Side-chain substitutions in a minibinder against a FimD/PapC C-terminal domain

The target is a FimD/PapC C-terminal domain-containing protein from Escherichia coli.

Target sequence: TTMVTFTKKTGKAMLFDVKRPDGTPPPMAAEALTADGKSAGYIAQGGRLFVRNLDAEKGTLRIVWGSGQNDSCVIHYSVSGENARGNAVPVTHSVICTGE

Starting binder sequence: STLREVLEQLKEKIENASAEELEEIKEILKKLEPIMDKLIDFLFSDDDNSSAAALASLDPDFVVDLGDEDIEDIIELMFKVFKGFMKKEAKYKS

The predicted pose of the binder on its target:
Amino acid sequence: TTMVTFTKKTGKAMLFDVKRPDGTPPPMAAEALTADGKSAGYIAQGGRLFVRNLDAEKGTLRIVWGSGQNDSCVIHYSVSGENARGNAVPVTHSVICTGE
Amino acid sequence: STLREVLEQLKEKIENASAEELEEIKEILKKLEPIMDKLIDFLFSDDDNSSAAALASLDPDFVVDLGDEDIEDIIELMFKVFKGFMKKEAKYKS
């Protein structure tokens, strides 16, 4: 059998449920960038956005998977209060990702 | 091999892959996708013991030995491998 030797780390990671206005998710491995261009996370299967590197409680993230006009979209997030206590990360932050 | 070691080897193989090798790597990545999903589920789960047991049963061919690794770091590395594959695949497609 496989040995399981890992520890769940308490951190500041968050998980957003991202959909475009037509109800479809951005593609897997799409990258989320902050307004100043820093990588903050990635889209998993089904539009679950895994985010680690947010410096602010609210702002925008640009989700990018290509260089064309239809290959990005923007979300607005606000996570005040809940994530400031470490592991108190909500299961879903449902957001709509729109073109700029 | 640990999951990190497997992922680092894949990252290097992708950088140097021929089109034929890239197709072989694609099949490996298909097996890794559910593993990444389960790690994300584990990280955000309220029931650490049940999630750990479920993760341990995923795929015995990919040893789930994280040691003292940060699961967030492993998930991020998995995304970087997938992104690198997609960039390389795009270079071979017209």

Every structure and outcome described here comes from computational prediction, and none from a binding measurement.

Round 1 changes the binder's V to A at position 63 and E to R at position 69, and the variant scores level with the starting design. V63 only grazes target T2, E69 only grazes target T7, and neither replacement finds a lasting partner. Such peripheral positions seem to contribute little, even when a charge is reversed. The starting design remains the baseline.

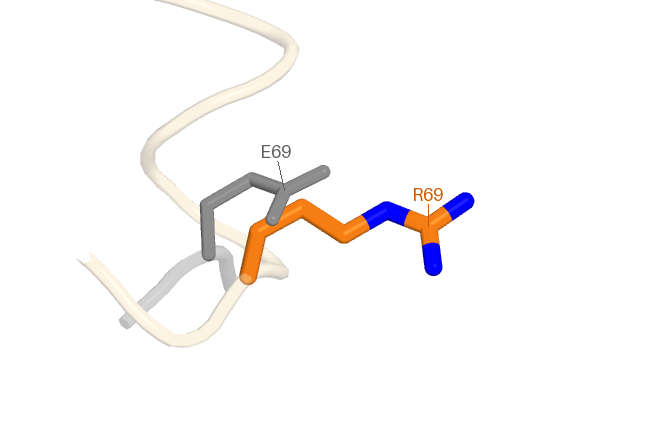
E to R at binder position 69, with the old side chain gray and the new one orange; target residues, blue in these close-ups, are too distant to be drawn here. Here and below, any dashes link polar atoms that lie close in one sampled model; only those that persist from model to model count as bonds in the text.

In round 2, S to R at position 51 and M to R at position 86 give a better predicted binder. M86 lay against target A29, whereas the arginine hydrogen-bonds to that residue's backbone and packs on target W65. Position 51, previously free, now rests against target R85 despite their like charges. The binder shifts and gives up contacts with target K8. The new hydrogen bond may explain the gain, though the two effects cannot be separated. Both substitutions enter the baseline.

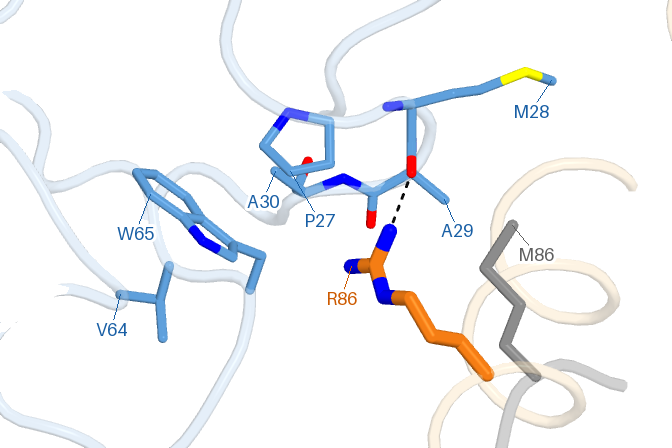
M to R at binder position 86, with target M28, A29 and W65.

Round 3 combines E to M at position 33, S to A at position 45 and K to H at position 83, and predicted affinity rises. M33 trades the glutamate's hydrogen bond to target Q45 for packing against it, while still touching target M28. H83 gives up a salt bridge to target E31, packs on target Y42 and hydrogen-bonds to the target's A29 backbone, a bond that binder R86 loses as the pose moves. A45 makes no lasting contact. Closer packing plausibly outweighs the lost polar interactions, and all three are carried forward.

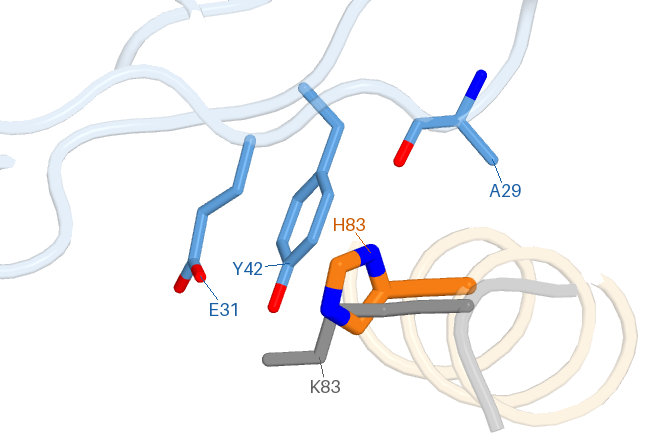
K to H at binder position 83, with target A29, E31 and Y42.

Round 4 substitutes F to A at position 44, and the design scores far below the baseline. The phenylalanine ring lies against target A13, M14, L15, F50 and A88, a largely nonpolar patch. Alanine's methyl group can only brush the surroundings. As a lone substitution, this is good evidence that the ring anchors the modelled interface.

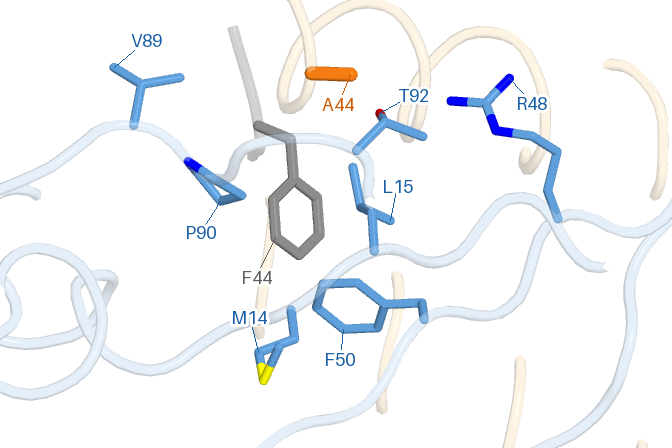
F to A at binder position 44, with target M14, L15, R48 and F50.

With D to R at position 41 and R to Y at position 86, round 5 is predicted to bind much more weakly. D41 formed a salt bridge with target R48; an arginine there brings like charge and finds no partner. Y86 packs on target M28 but loses the arginine's hydrogen bonds to the backbones of target M28 and W65. The binder shifts, and new salt bridges elsewhere do not make up the difference. Either substitution could be responsible.

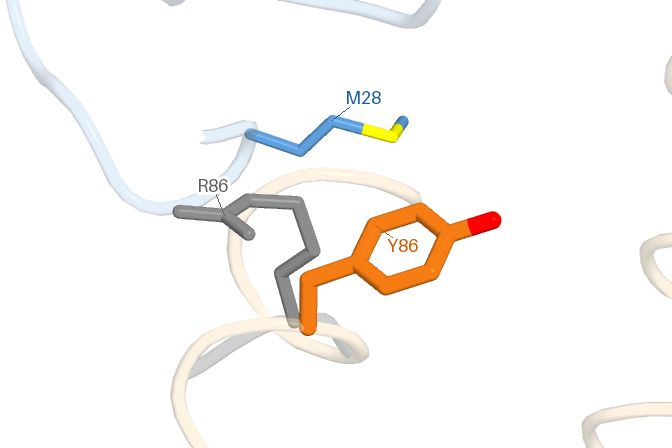
R to Y at binder position 86, with target M28 and the old binder laid onto the new pose.

Round 6 makes one substitution, F to Y at position 82, which is disfavored by the calculation. Both rings pack on target M28, while binder F44 and L66 lose their contacts with target A88 and F6, respectively. The added hydroxyl gains no hydrogen bond to the target and may be awkward beside a nonpolar methionine.

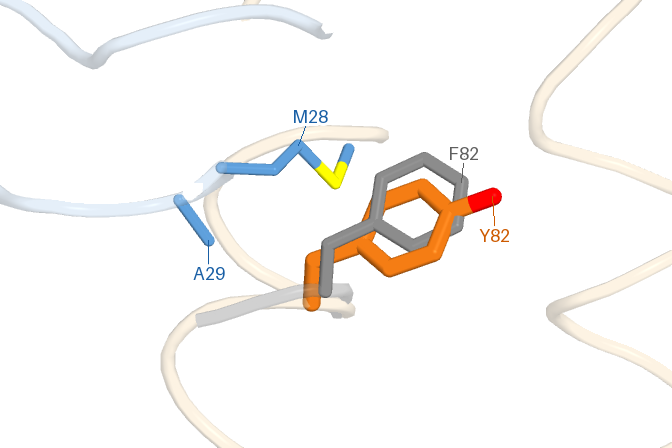
F to Y at binder position 82, with target M28 and A29.

Round 7 brings together E to D at position 76, F to W at position 79 and F to L at position 82. Predicted affinity falls steeply, and the binder cannot be placed reliably. In the baseline, E76 pairs with target R52, F79 covers target Y42, I43, A44 and F50, and F82 meets target M28. A shorter acid might fall short of the arginine, and tryptophan might crowd its site, but these remain conjectures.

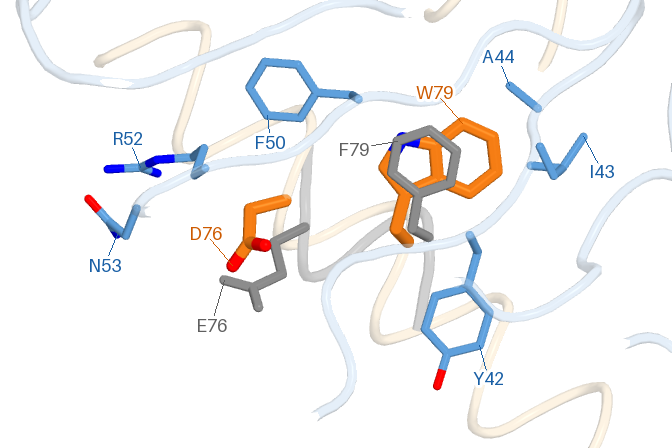
F to W at binder position 79 and E to D at position 76, with target Y42, A44, F50 and R52.

In round 8, E to Q at position 76 and F to H at position 82 make a far poorer predicted binder, again with no dependable placement. Glutamine lacks the charge that paired E76 with target R52, and histidine is a more polar neighbor for target M28 than phenylalanine. Both could contribute.

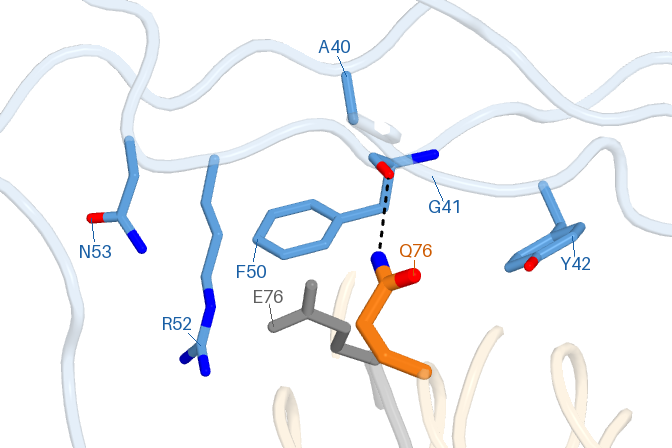
E to Q at binder position 76, with target Y42, F50 and R52.

Round 9 pairs D to V at position 37 with F to I at position 42 and scores well below the baseline. D37 only skimmed the target, whereas V37 packs on target Q45 and makes a backbone hydrogen bond to it. I42 keeps the phenylalanine's contact with target F6. However, the binder moves, taking its I40 off target L15 and its F44 off target A13. Both new residues are beta-branched and less suited to a helix, which might underlie the shift.

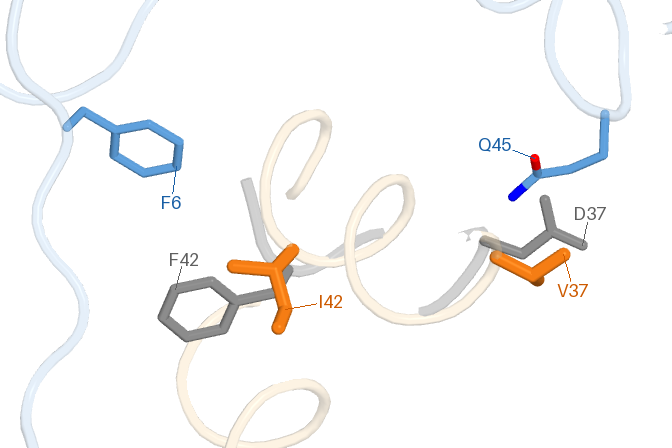
D to V at binder position 37 and F to I at position 42, with target Q45 and F6 and the old binder laid onto the new pose.

Round 10 tests F to Y at position 44, and the calculation strongly disfavors it, yielding no credible arrangement of the complex. The only addition is a hydroxyl on the ring that sits against target A13, M14, L15 and F50. Taken with the alanine result, this suggests a site that needs filling but has little tolerance for extra length or polarity.

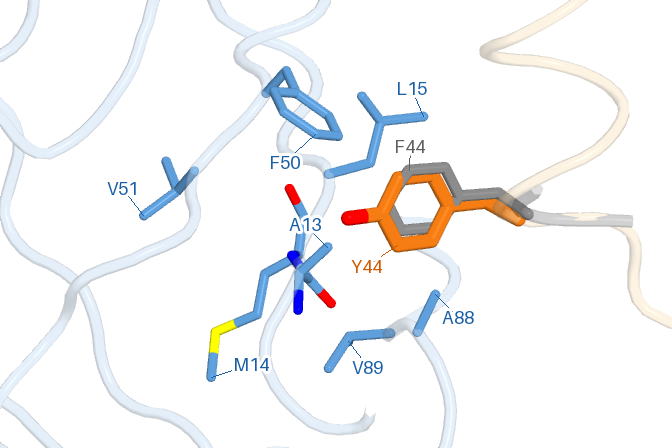
F to Y at binder position 44, with target A13, M14, L15 and F50 and the variant laid onto the earlier design's pose.

In round 11, F to W at position 42 leaves predicted affinity essentially unchanged. Tryptophan packs on target F6 just as phenylalanine does. This position apparently has room for a larger ring but draws no benefit from it, so the baseline keeps F42.

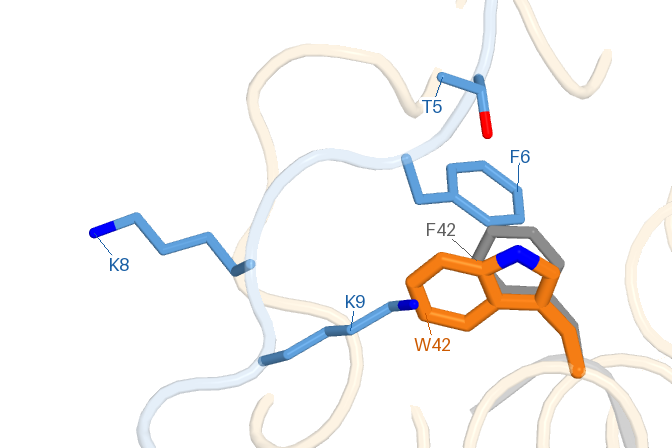
F to W at binder position 42, with target T5, F6, K8 and K9.

Round 12 introduces D to N at position 37 and E to M at position 72, and the variant is predicted to bind far more weakly. No trustworthy pose emerges. D37 had only glancing contacts, but E72 formed a salt bridge with target R52, hydrogen-bonded to target T10 and packed on target A13 and F50. Methionine could imitate the packing but not the charge, making position 72 the likelier, though unproven, cause.

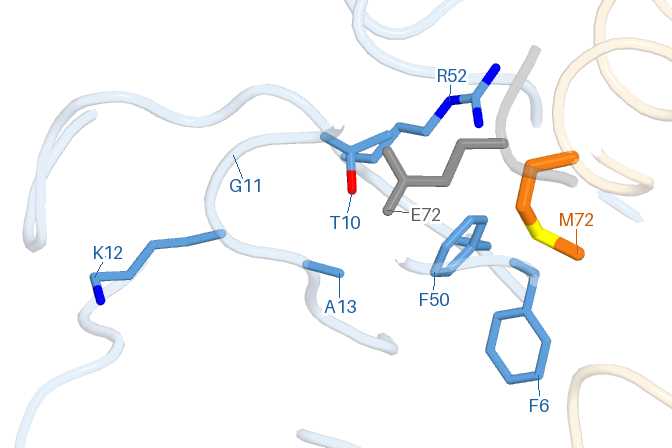
E to M at binder position 72, with target T10, A13, F50 and R52.

Round 13 installs L to Y at position 43, I to W at position 71 and E to Y at position 72. The result is a much poorer predicted binder. Y43 keeps the leucine's contact with target F50 and adds target A88, while W71 scarcely reaches target F6, on which isoleucine packed. Y72 lies on target F50 and R52 and hydrogen-bonds to the latter's backbone, but the salt bridge is gone. Aromatic bulk does not appear to compensate for lost fit and charge.

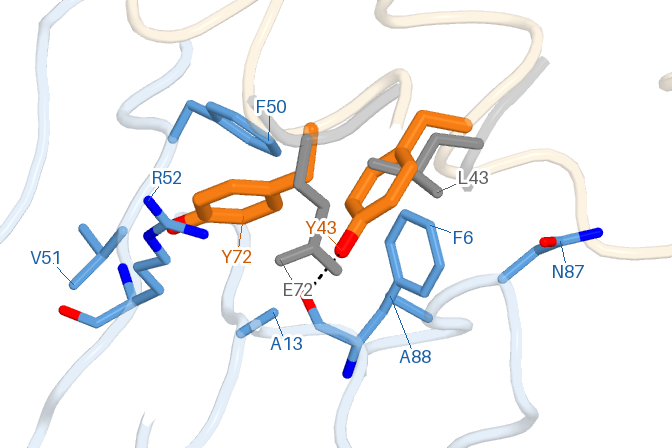
E to Y at binder position 72 and L to Y at position 43, with target F50, R52 and A88.

For round 14, the substitutions are L to F at position 43, E to K at position 72 and F to S at position 82. Predicted affinity falls sharply, and the binder's placement becomes uncertain. Lysine would put positive charge beside target R52, serine removes the ring that covered target M28, and phenylalanine adds bulk next to target F50. Their separate costs are unknown.

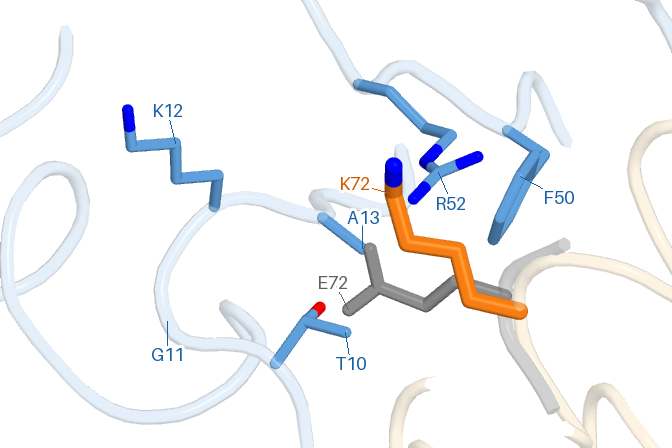
E to K at binder position 72, with target A13, F50 and R52 and the variant laid onto the earlier design's pose.

Round 15 substitutes F to L at position 79 and scores above the baseline. Leucine retains the ring's contacts with target Y42, A44 and F50, letting go of target I43. Elsewhere some contacts lapse, but binder D37 gains a hydrogen bond to target Q45 and binder I40 packs on target R48. A smaller nonpolar side chain may let the helices settle more comfortably, a reading consistent with the result for tryptophan in round 7. L79 joins the baseline.

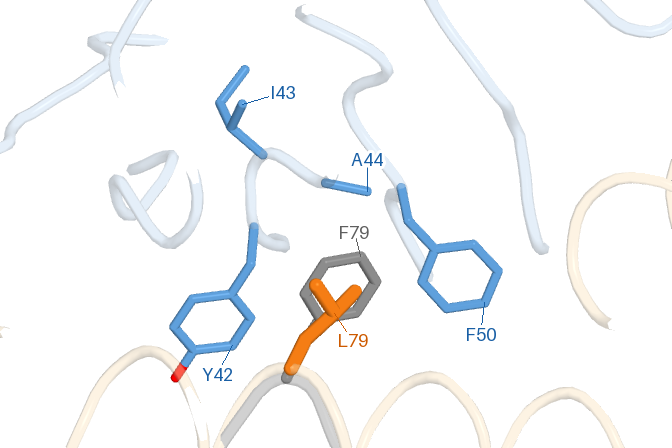
F to L at binder position 79, with target Y42, I43, A44 and F50.

In round 16, E to M at position 72 and I to V at position 75 are together disfavored by the calculation. M72 packs on target F50 and R52 without the glutamate's salt bridge, and the shorter V75 still reaches target F50. The binder shifts, separating its I40 from target L15 and its F44 from target A13. Lost charge pairing is again a plausible cause, although valine may share the responsibility.

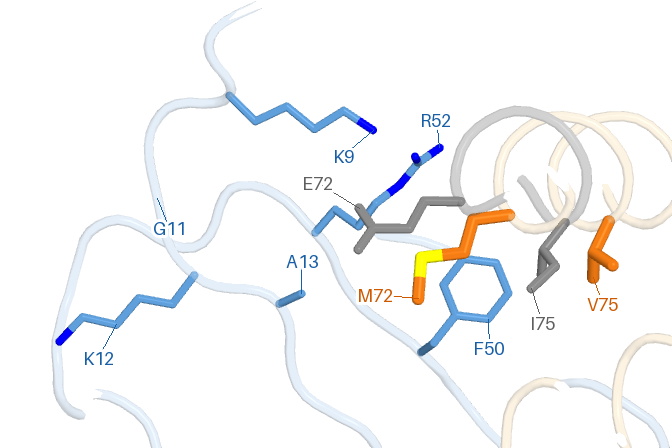
E to M at binder position 72 and I to V at position 75, with target A13, F50 and R52.

Round 17 makes K to G at position 26, D to N at position 37 and F to I at position 82, and falls far below the baseline in score. Position 26 stays clear of the target, though glycine may destabilize its helix. N37 still hydrogen-bonds to target Q45 but loses the backbone bond to target R48. I82 touches target A29 as well as the M28 that phenylalanine contacted. The pose moves, once more breaking the contacts of binder I40 with target L15 and binder F44 with target A13. No single culprit can be identified.

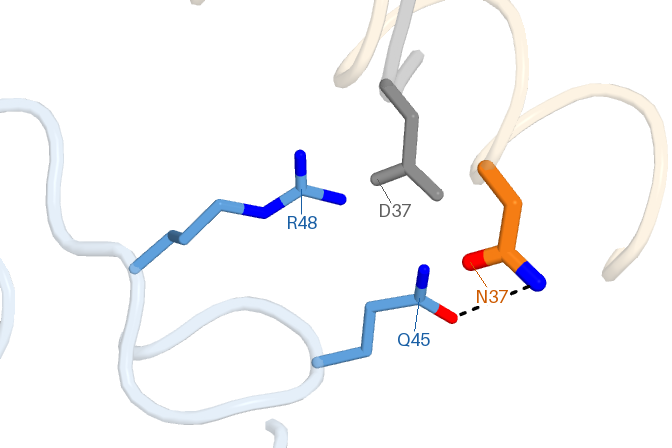
D to N at binder position 37, with target Q45 and R48.

With L to M at position 39, round 18 scores about the same as the baseline. Neither side chain engages the target, and contacts gained elsewhere bring no clear advantage. The baseline retains leucine.

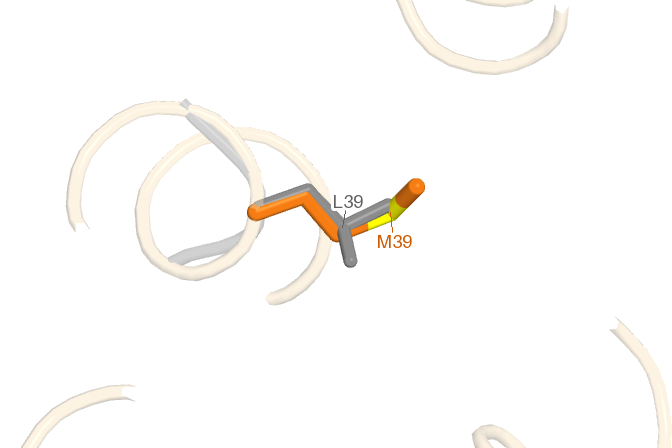
L to M at binder position 39, with no target residue near enough to be drawn.

Round 19 makes two conservative substitutions, D to E at position 41 and D to N at position 73, and predicted affinity falls. E41 keeps its charge but hardly touches target R48, with which aspartate formed a salt bridge. N73 reduces a salt bridge with target R52 to a hydrogen bond. Both reach and charge may matter, although the pair does not reveal which matters more.

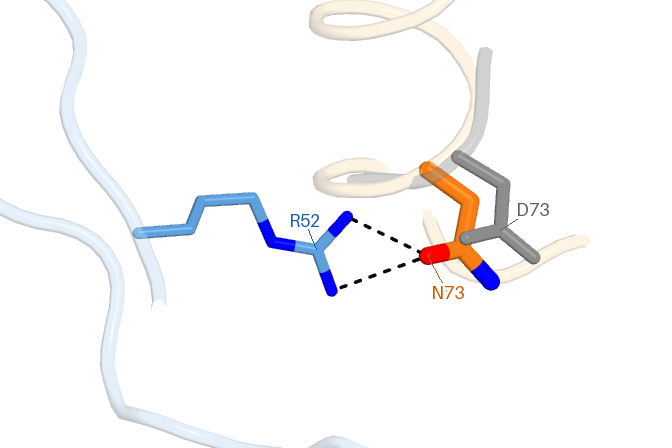
D to N at binder position 73, with target R52.

The best design is therefore that of round 15. It carries E to M at position 33, S to A at position 45, S to R at position 51, F to L at position 79, K to H at position 83 and M to R at position 86. It is predicted to bind much more tightly than the starting design, and its interface is modelled with confidence.

Final binder sequence: STLREVLEQLKEKIENASAEELEEIKEILKKLMPIMDKLIDFLFADDDNSRAAALASLDPDFVVDLGDEDIEDIIELMLKVFHGFRKKEAKYKS

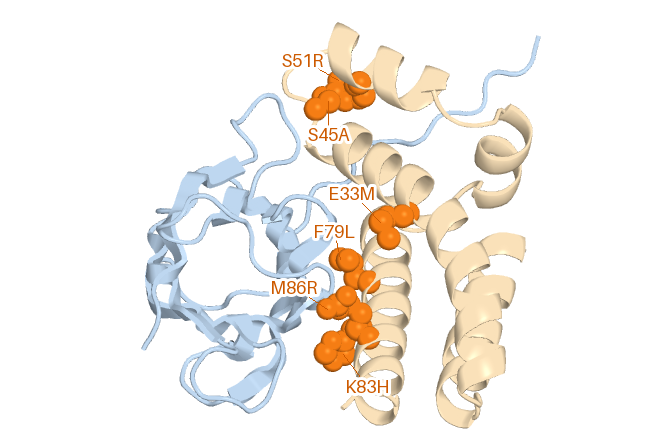
The whole final complex, with the target pale blue, the binder pale orange and the side chains that differ from the start as orange spheres.

Against this target, the predictions favor a closely fitted nonpolar center supported by acidic side chains. Single substitutions give the firmest guidance. Binder position 44 wants phenylalanine against target A13, M14, L15 and F50, with alanine and tyrosine both strongly disfavored. Position 79 does better with leucine than phenylalanine against target Y42, A44 and F50, and position 82 prefers phenylalanine to tyrosine beside target M28. Binder I40 and I75 extend this packing onto target L15 and F50, respectively.

The target's arginines appear to call for negative charge: binder D41 for R48, and binder E72, D73 and E76 for R52, with binder D37 hydrogen-bonding to target Q45 nearby. Every variant that alters one of these acids scores below its baseline, although each carries more than one substitution. Around target M28, A29 and Y42, the calculation favors designs with binder M33, H83 and R86, which supply packing and, from the histidine, a hydrogen bond to the target backbone.

The predictions advise against neutralizing or reversing the interface acids, adding hydroxyls to the rings at positions 44 and 82, and assuming that a larger side chain packs better. The substitutions tried at positions 39, 63 and 69, which have little or no contact with the target, make no appreciable predicted difference.